# Tuning an antibody Fv against HypA

The target was hydrogenase nickel incorporation protein HypA, from the Terrabacteria group: MHEAGLARDLISKAEDLAIADGARRVTAVTVRIGALANVTGEHLREHFAEEAKGTLAEGAVVEVVQGPDGEGALSDPYSMDLLLVGIEVEEGG

The starting Fv, numbered sequentially along each chain: VH: QVQLQQSGAELVKPGASVKISCKASGYIFTKFNINWVKQRPGKGLEWIGQINPKDGETNYNGKFKGKATLTADKSSSTAYMQFSSLTSEDSAVYFCARTLKFVPINRHYWGQGTTLTVSS VL: DIQMTQTTSSLSASLGDRVSISCRASQDIYGFLNWYQQKPDGTVKLLIHYTSVLKSGVPSRFSGSGFGTDYSLTITNLEQEDIATYFCQQTLQLPWTFGAGTKLEIK

Backbone model:
């Protein structure tokens, strides 16, 4: 339930940016997972795939980048967050 | 395809004013800021300022406040930078760039640059 | 203001080499760093967004890494088209600031 809401938020942000950029589809997203976010890449991919059905991000590949761990996790302002750090789009036309 | 097309090179005299344009295409102009960057020969890059084309809101680097004026025309999807009271220190290549801040979409585009030469 | 330092102003390498270009921030920037390529004709393009995310169309021989204040751009299997000047830029806060650039030449 928490991960499904996070996935919906990521999809909504990706769609808004893709539309603003004049694109017709989101083909990939890159998500930075904070070390303290308590979310695995595997769970995120599962929820993203389900929530993306019927959206511009349907079928998009989810790429994961890990945030700093150890002492770095304590100073990272996004250590408890999922941060959308990239999207790939298919242009209109 | 996203493009930022800048106006051509300018050769002007000290004390003159100049207005450089940056025409955007291939995206919704009002959804992204336009930034302006100065590059002198052999020097690094200096951020001049940015404009939000939706409402005209600007932020300037303090070094350029009072020197540069940024505007945008939504109907033509064009951003403008005007300099006044030009000196030889203003000779540089000037770029417009779609957003330099963090935005998840990694489509950060630069114009081709406009060379300004201020010469007696 | 956040200062960005590229201590190497010029770098010579051979075709096929692996090179790394360093960038240091005056404070923690939490990965909010872009890399740009400026070709000899003056055109500027984004290569890497948020430390390590390649822009669409950038060859996979380019990579970025780093954390805290220390970041790097690595180019493997160096090609002729990689002759350029490379700039880092912090994307954390205004005023936006850039490194002075590292010029890469093929010997």
């Amino acid at each position: 339930m928490h991960e499904a809401g996070l996935a919906r938020d990521l999809i909504s942000k990706a769609e808004d940016l893709a539309i603003a950029d004049g694109a017709r589809r989101v083909t990939a997203v890159t998500v930075r997972i904070g070390a303290l976010a308590n979310v695995t890449g595997e769970h995120l991919r599962e929820h993203f795939a389900e929530e993306a059905k019927g959206t511009l991000a349907e079928g998009a590949v989810v790429e994961v980048v890990q945030g700093p761990d150890g002492e770095g996790a304590l100073s990272d302002p996004y250590s408890m967050d999922l941060l959308l750090v990239g999207i790939e789009v298919e242009e209109g036309g | 395809q996203v493009q930022l097309q800048q106006s051509g090179a300018e050769l002007v005299k000290p004390g003159a004013s100049v207005k450089i344009s940056c025409k955007a295409s291939g995206y919704i102009f009002t959804k992204f800021n336009i930034n302006w960057v100065k590059q002198r020969p052999g020097k690094g890059l200096e951020w001049i300022g940015q404009i939000n084309p939706k409402d005209g809101e600007t932020n300037y680097n303090g070094k350029f406040k009072g020197k540069a004026t940024l505007t945008a025309d939504k109907s033509s999807s064009t951003a403008y930078m005007q300099f006044s009271s030009l000196t030889s220190e203003d000779s540089a290549v000037y770029f417009c760039a779609r957003t330099l801040k963090f935005v998840p979409i990694n489509r950060h585009y630069w114009g081709q640059g406009t060379t300004l030469t201020v010469s007696s | 203001d956040i200062q960005m330092t590229q201590t190497t102003s010029s770098l010579s390498a051979s075709l096929g080499d692996r090179v790394s270009i360093s960038c240091r921030a005056s404070q923690d920037i939490y990965g909010f760093l872009n890399w740009y390529q400026q070709k000899p004709d003056g055109t500027v393009k984004l290569l890497i967004h948020y430390t390590s995310v390649l822009k669409s169309g950038v060859p996979s021989r380019f990579s970025g890494s780093g954390f805290g204040t220390d970041y790097s751009l690595t180019i493997t299997n160096l090609e002729q088209e990689d002759i350029a000047t490379y700039f880092c830029q912090q994307t954390l806060q205004l005023p936006w600031t850039f490194g002075a650039g590292t010029k890469l030449e093929i010997k």

Every structure and every effect on binding described here came from computation, not experiment.

## The light-chain contacts

In the first step, the VL Tyr30Trp variant was predicted to engage the target about as strongly as the starting design. The CDR-L1 tyrosine had rested against target Asp76 and Pro77, whereas tryptophan kept only Pro77. A larger ring apparently added nothing at this loop, and the starting design remained the incumbent, the best so far.

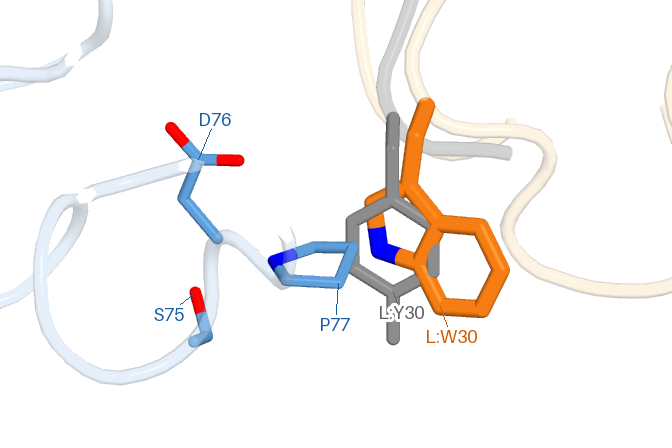
VL Tyr30Trp beside target Ser75, Asp76 and Pro77, with the old side chain gray, the new one orange and target residues blue. Throughout, dashed lines are the polar contacts of just the one model drawn; the text counts only contacts that most of the models share.

The VL His49Met/Val53Phe variant, modelled with the target, seemed a far weaker binder. Framework residue His49 had hydrogen-bonded to the backbone of target Val85, which methionine only grazed. In CDR-L2, Phe53 sat more closely against target Thr30 than valine had. The lost hydrogen bond was a plausible cause, although the paired swaps could not be judged separately.

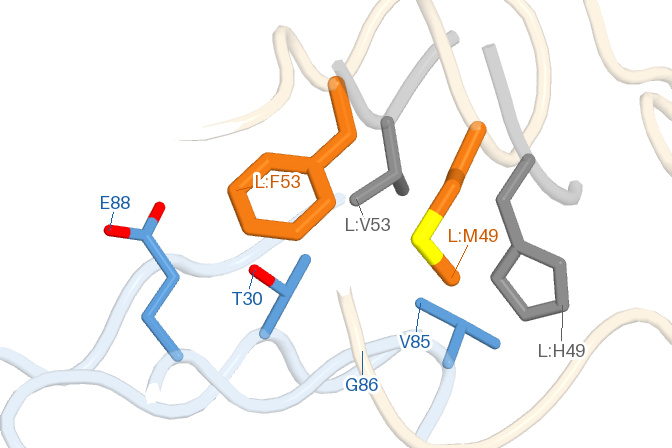
VL His49Met/Val53Phe near target Thr30, Val85, Gly86 and Glu88.

With VL Tyr50Lys, predicted affinity fell sharply. This CDR-L2 tyrosine had hydrogen-bonded to target Arg32 and lain against both Arg32 and Val85. The lysine variant could not be placed reliably on the target. Losing the ring and hydroxyl probably hurt, and a positive charge beside an arginine may have compounded the loss.

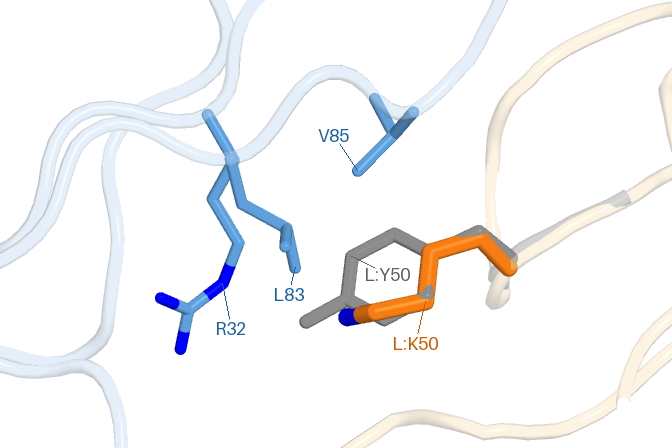
VL Tyr50Lys laid onto the earlier pose, with target Arg32, Leu83 and Val85.

VL Tyr50Gly strongly disfavored binding in the model. Glycine made no lasting contact with the target. Since it introduced no charge, repulsion could not account for both results at this position. The likelier common cause was the removal of tyrosine's packing and hydrogen bond.

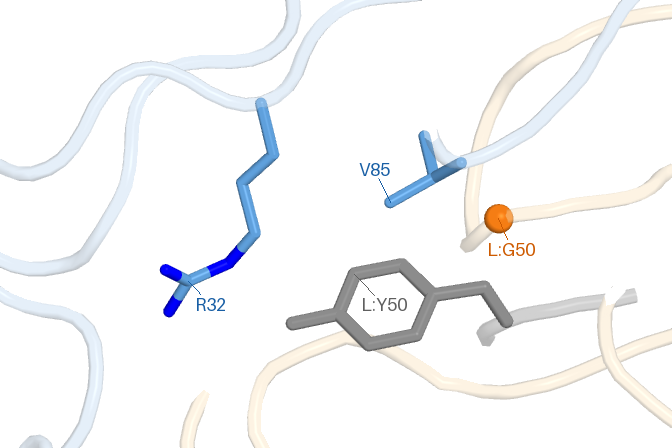
VL Tyr50Gly opposite target Arg32 and Val85.

VL Phe32Arg/Tyr50Leu was computed to be very unfavorable for binding. VL Phe32, in CDR-L1, had leaned on target Tyr78, so the pair removed two contacting rings, and no dependable pose emerged. The result fit a need for VL Tyr50, but leucine's own effect remained unknown.

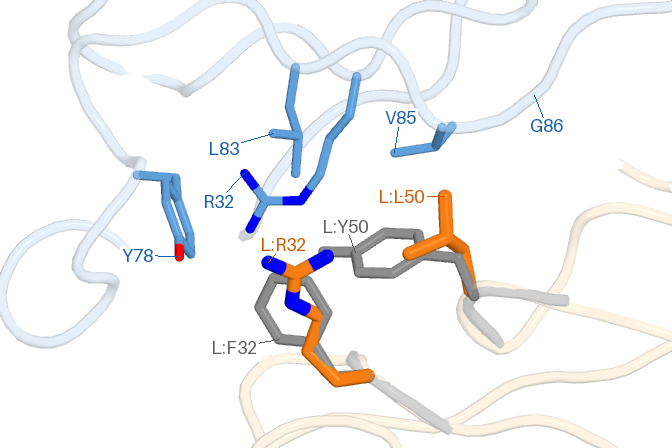
VL Phe32Arg/Tyr50Leu laid onto the earlier pose, with target Arg32, Tyr78, Leu83 and Val85.

## The heavy-chain loops and neighboring light-chain sites

Next came VH Ile105Leu/Asn106His with VL Phe32Ile, a variant predicted to bind far worse. In CDR-H3, Ile105 had nestled among target Leu17, Asp21, Ile87 and Val89, while Asn106 had hydrogen-bonded to target Glu88. VL Phe32 again lost the ring that met target Tyr78. With three contacts altered and the resulting pose uncertain, no single swap could be blamed.

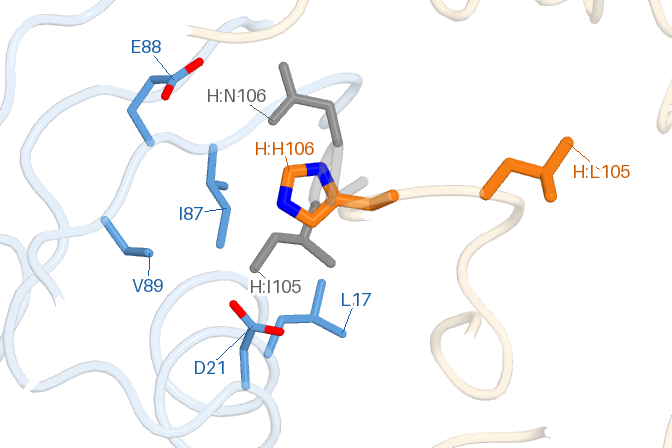
VH Ile105Leu/Asn106His laid onto the earlier pose, with target Leu17, Asp21, Ile87, Glu88 and Val89.

The VH Tyr27Asp variant was predicted to engage the target about as well as the incumbent, which stayed in place. Tyr27, in CDR-H1, had touched target Asp21, but the new aspartate held no consistent contact. The pose shifted: VH Ile28 lost target Ile19 and Ala20, while VH Pro104 gained packing on target Asp21, Ile87 and Val89. These changes may have cancelled out.

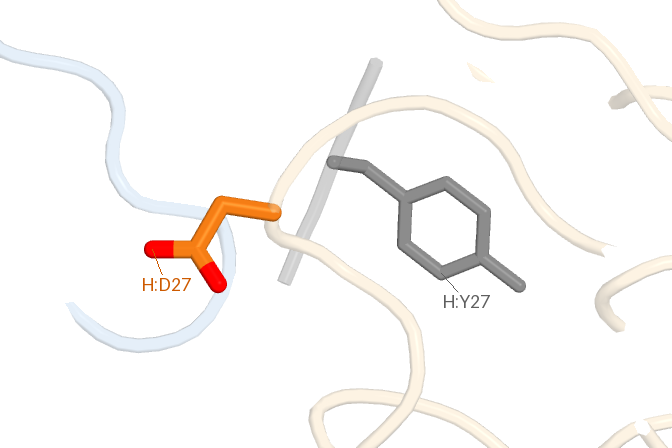
VH Tyr27Asp, with the old binder laid onto the new pose and no target residue close enough to draw.

The VL Ser52Leu variant looked like a stronger binder in the model and became the incumbent. Serine, in CDR-L2, had made no stable contact, and leucine merely brushed target Val65, too little to explain the gain directly. Elsewhere, VH Phe32 reached target Leu17, VH Asn106 hydrogen-bonded to the backbone of target Ile87, and the VL Tyr30 backbone bonded to target Arg32. Some packing by VH Ile28, Phe102 and Pro104 was lost. The benefit may have come from this resettling of the interface.

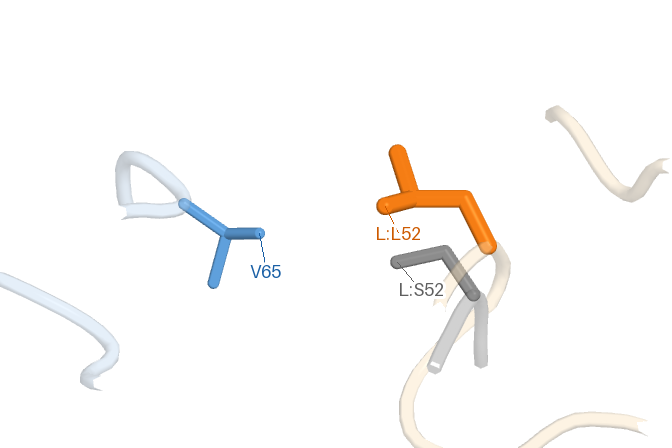
VL Ser52Leu beside target Val65.

With VH Phe32Thr and VL Leu54Ile, predicted affinity fell. The CDR-H1 phenylalanine had covered Leu17 and Ala20 on a target helix, and the smaller, more polar threonine held neither. VH Ile28 also lost its hold on target Ala20, and VH Asn106 its bond to target Ile87. VL position 54 only skimmed target Glu88 with either residue, making the missing ring the likelier cause.

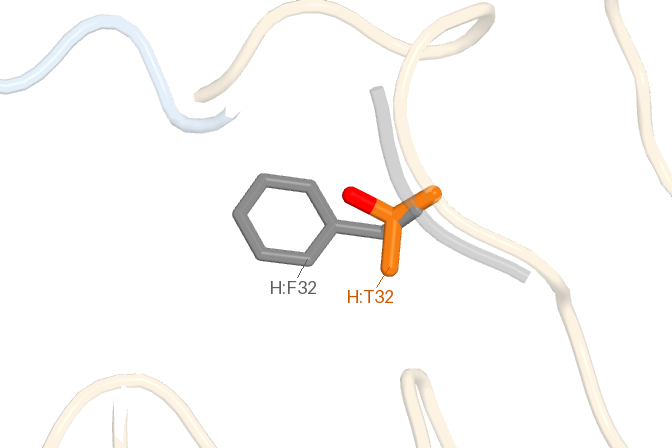
VH Phe32Thr, with the old binder laid onto the new pose and no target residue near enough to show.

VH Val103Pro/Asn106Tyr with VL Val53Phe disfavored predicted binding. Pro103 lightly touched target Leu84 and Val85, where valine had lacked a steady partner, and Phe53 extended from target Thr30 to Glu63 and Val65. Tyr106, however, gave up asparagine's hydrogen bond to the target Ile87 backbone, and VL Tyr30 and His49 also lost contacts. The added packing apparently could not cover these losses.

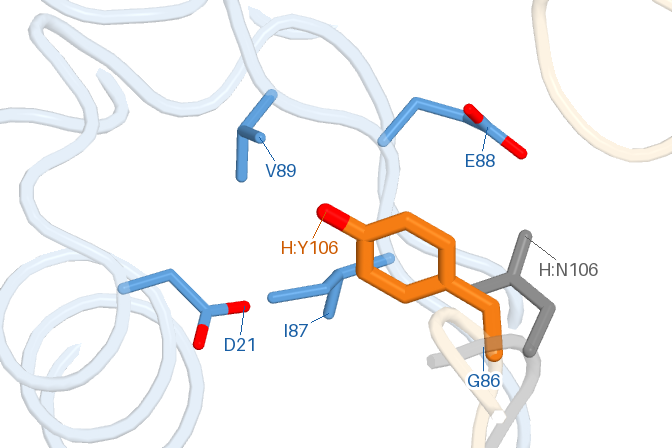
VH Asn106Tyr among target Asp21, Gly86, Ile87, Glu88 and Val89.

VH Tyr27Arg was highly unfavorable for computed binding. Tyrosine now made only glancing contact with target Ala20 and Asp21, and arginine just grazed Asp21 without forming a salt bridge. Despite some new contacts nearby, VH Ile28 lost its packing on target Ala20, and VH Phe32 on target Leu17 and Ala20. Since aspartate had been tolerated earlier, the cost probably reflected arginine disturbing its neighbors more than a need for tyrosine.

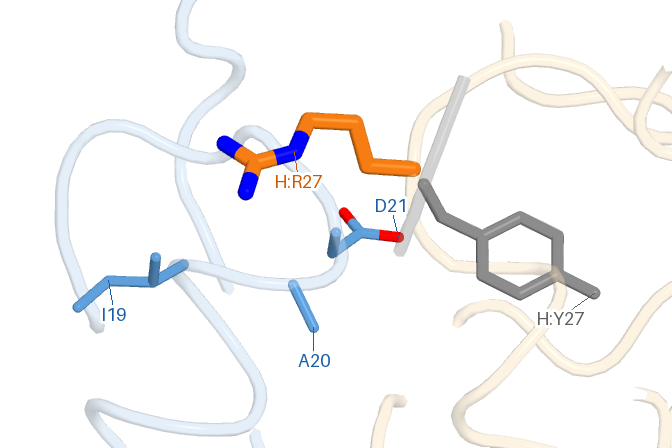
VH Tyr27Arg near target Ile19, Ala20 and Asp21.

## CDR-H3 and the target's strands

The following step combined VH Lys101Asn/Val103Pro with VL Val53Phe; this variant was predicted to bind better and became the incumbent. VH position 101 had no regular partner before or after. Pro103 settled against target Leu83, Phe53 added target Val65 to Thr30, and VH Phe102 gained target Tyr78 and Leu83. VH Arg107 and VL His49 each lost some packing.

Broader hydrophobic contact was a reasonable explanation, though no swap was isolated. Pro103 and Phe53 had also appeared together in a losing variant, which cast suspicion on their companion there, VH Asn106Tyr.

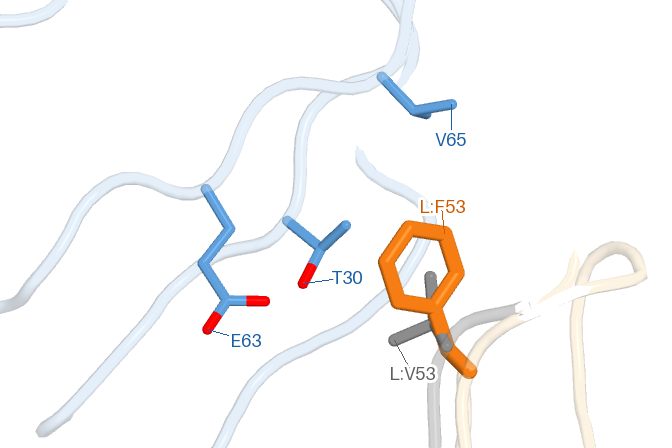
VL Val53Phe against target Thr30, Glu63 and Val65.

The variant carrying VH Ile105Phe and VL Tyr30Phe was predicted to engage the target more strongly than the incumbent, and replaced it. Ile105 had by now been resting on target Leu84 and Val85. Phenylalanine kept both and added Leu17, Gly86 and Ile87, bridging helix and strand.

VL Phe30 gave up tyrosine's hydrogen bonds to target Ser75 and its contact with Pro68, but retained the backbone bond to target Arg32 and packing on Ser75, Asp76 and Pro77. The wider reach of Phe105 seemed the likelier source of the gain, although neither swap was tried alone.

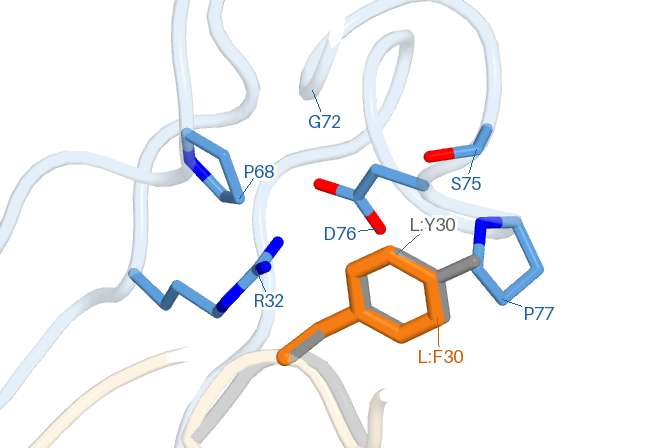
VL Tyr30Phe with target Arg32, Pro68, Ser75, Asp76 and Pro77.

The VH Ile28Thr/Asp55Asn/Asn106Tyr variant appeared far weaker in the modelled complex. Thr28 lost isoleucine's packing and backbone hydrogen bond with target Ala20, while position 55, in CDR-H2, had no steady contact either way. Asn106 had lain against target Gly86 and hydrogen-bonded to Glu88 and the Ile87 backbone; tyrosine only brushed target Leu17. The pose shifted, and a new salt bridge from VH Lys31 to target Asp16 evidently did not compensate.

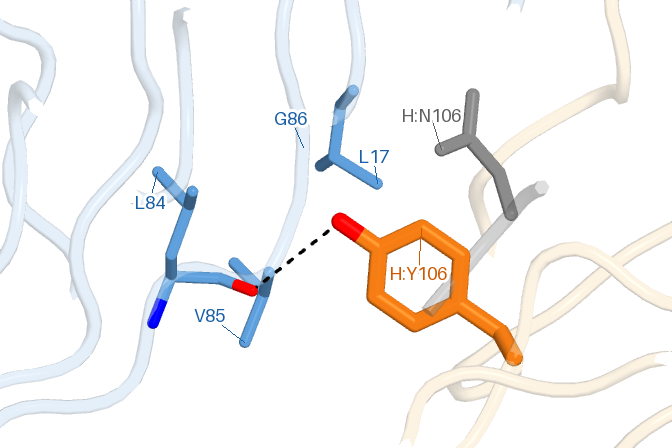
VH Asn106Tyr, with the old binder laid onto the new pose, near target Leu17, Leu84, Val85 and Gly86.

With VH Gly26Asp/Asn106Leu/Arg107Gln, predicted affinity dropped steeply. Position 26 remained marginal, its slight contact moving from target Asp21 to Ala20. Leucine could not supply the side-chain hydrogen bonding of Asn106, and neutral glutamine could not replace the salt bridges from Arg107 to target Asp21 and Glu91. Neither new CDR-H3 residue stayed in contact, so the lost polar network probably mattered, in shares this step could not resolve.

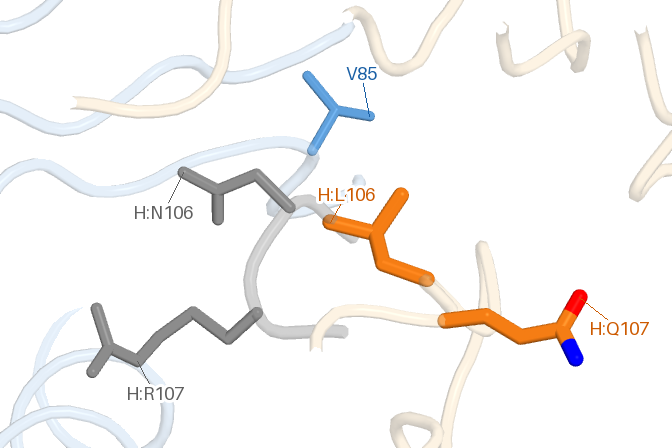
VH Asn106Leu/Arg107Gln, with the old binder laid onto the new pose, near target Val85.

VH Asn106Tyr on its own strongly disfavored modelled binding. Tyrosine lay against target Ile87 but lost the hydrogen bonds to its backbone and to Glu88. VH Arg107 also lost its packing on target Ile87, and VL Phe30 its backbone bond to target Arg32. This swap alone was thus enough to do harm, suggesting that the strand edge suited a compact amide better than a bulky ring.

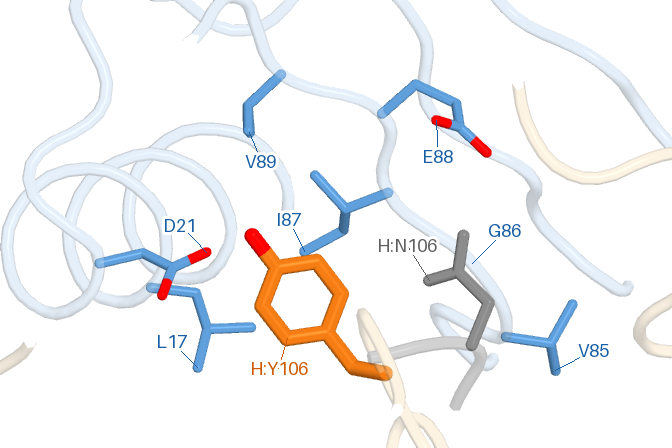
VH Asn106Tyr with target Leu17, Asp21, Gly86, Ile87 and Glu88.

## What HypA wants from a binder

The best design carried VH Lys101Asn/Val103Pro/Ile105Phe and VL Tyr30Phe/Ser52Leu/Val53Phe. It had a confidently modelled interface and was predicted to bind far better than the start.

Its sequence: VH: QVQLQQSGAELVKPGASVKISCKASGYIFTKFNINWVKQRPGKGLEWIGQINPKDGETNYNGKFKGKATLTADKSSSTAYMQFSSLTSEDSAVYFCARTLNFPPFNRHYWGQGTTLTVSS VL: DIQMTQTTSSLSASLGDRVSISCRASQDIFGFLNWYQQKPDGTVKLLIHYTLFLKSGVPSRFSGSGFGTDYSLTITNLEQEDIATYFCQQTLQLPWTFGAGTKLEIK

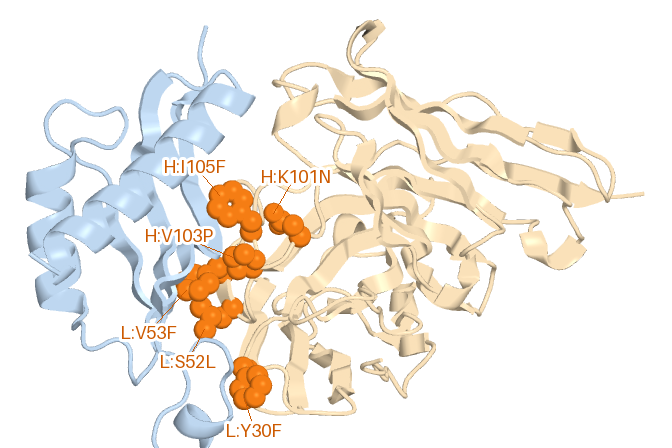
The final complex, with the target pale blue, the binder pale orange and side chains that differ from the start as orange spheres.

The predictions favored hydrophobic coverage of the target's helix and strands. VH Ile28 and Phe32 met the helix at target Ala20, and VH Phe105 spanned target Leu17 and Leu84 through Ile87. VH Phe102, VH Pro103 and VL Phe32 covered the patch at target Tyr78 and Leu83, while VL Phe53 met target Thr30 and Val65. Most of these were judged only in combination. VL Leu52 helped on its own, apparently indirectly, and VL position 30 accepted all three aromatic residues tried.

The polar anchors looked less forgiving. The best supported were VL Tyr50, with a ring and hydroxyl for target Arg32, and VH Asn106, with a small amide for target Glu88 and the Ile87 backbone. The models also favored keeping VL His49 at the target Val85 backbone, and positive charges at VH Arg98 and Arg107 facing target Asp21, with Arg107 also reaching Glu91. Arg98 itself was never varied.

The predictions argued against lysine or glycine at VL position 50, tyrosine at VH position 106 and arginine at VH position 27. Less decisively, they discouraged removing the ring at position 32 of either chain. They favored adding hydrophobic contact around the polar anchors while leaving those anchors intact.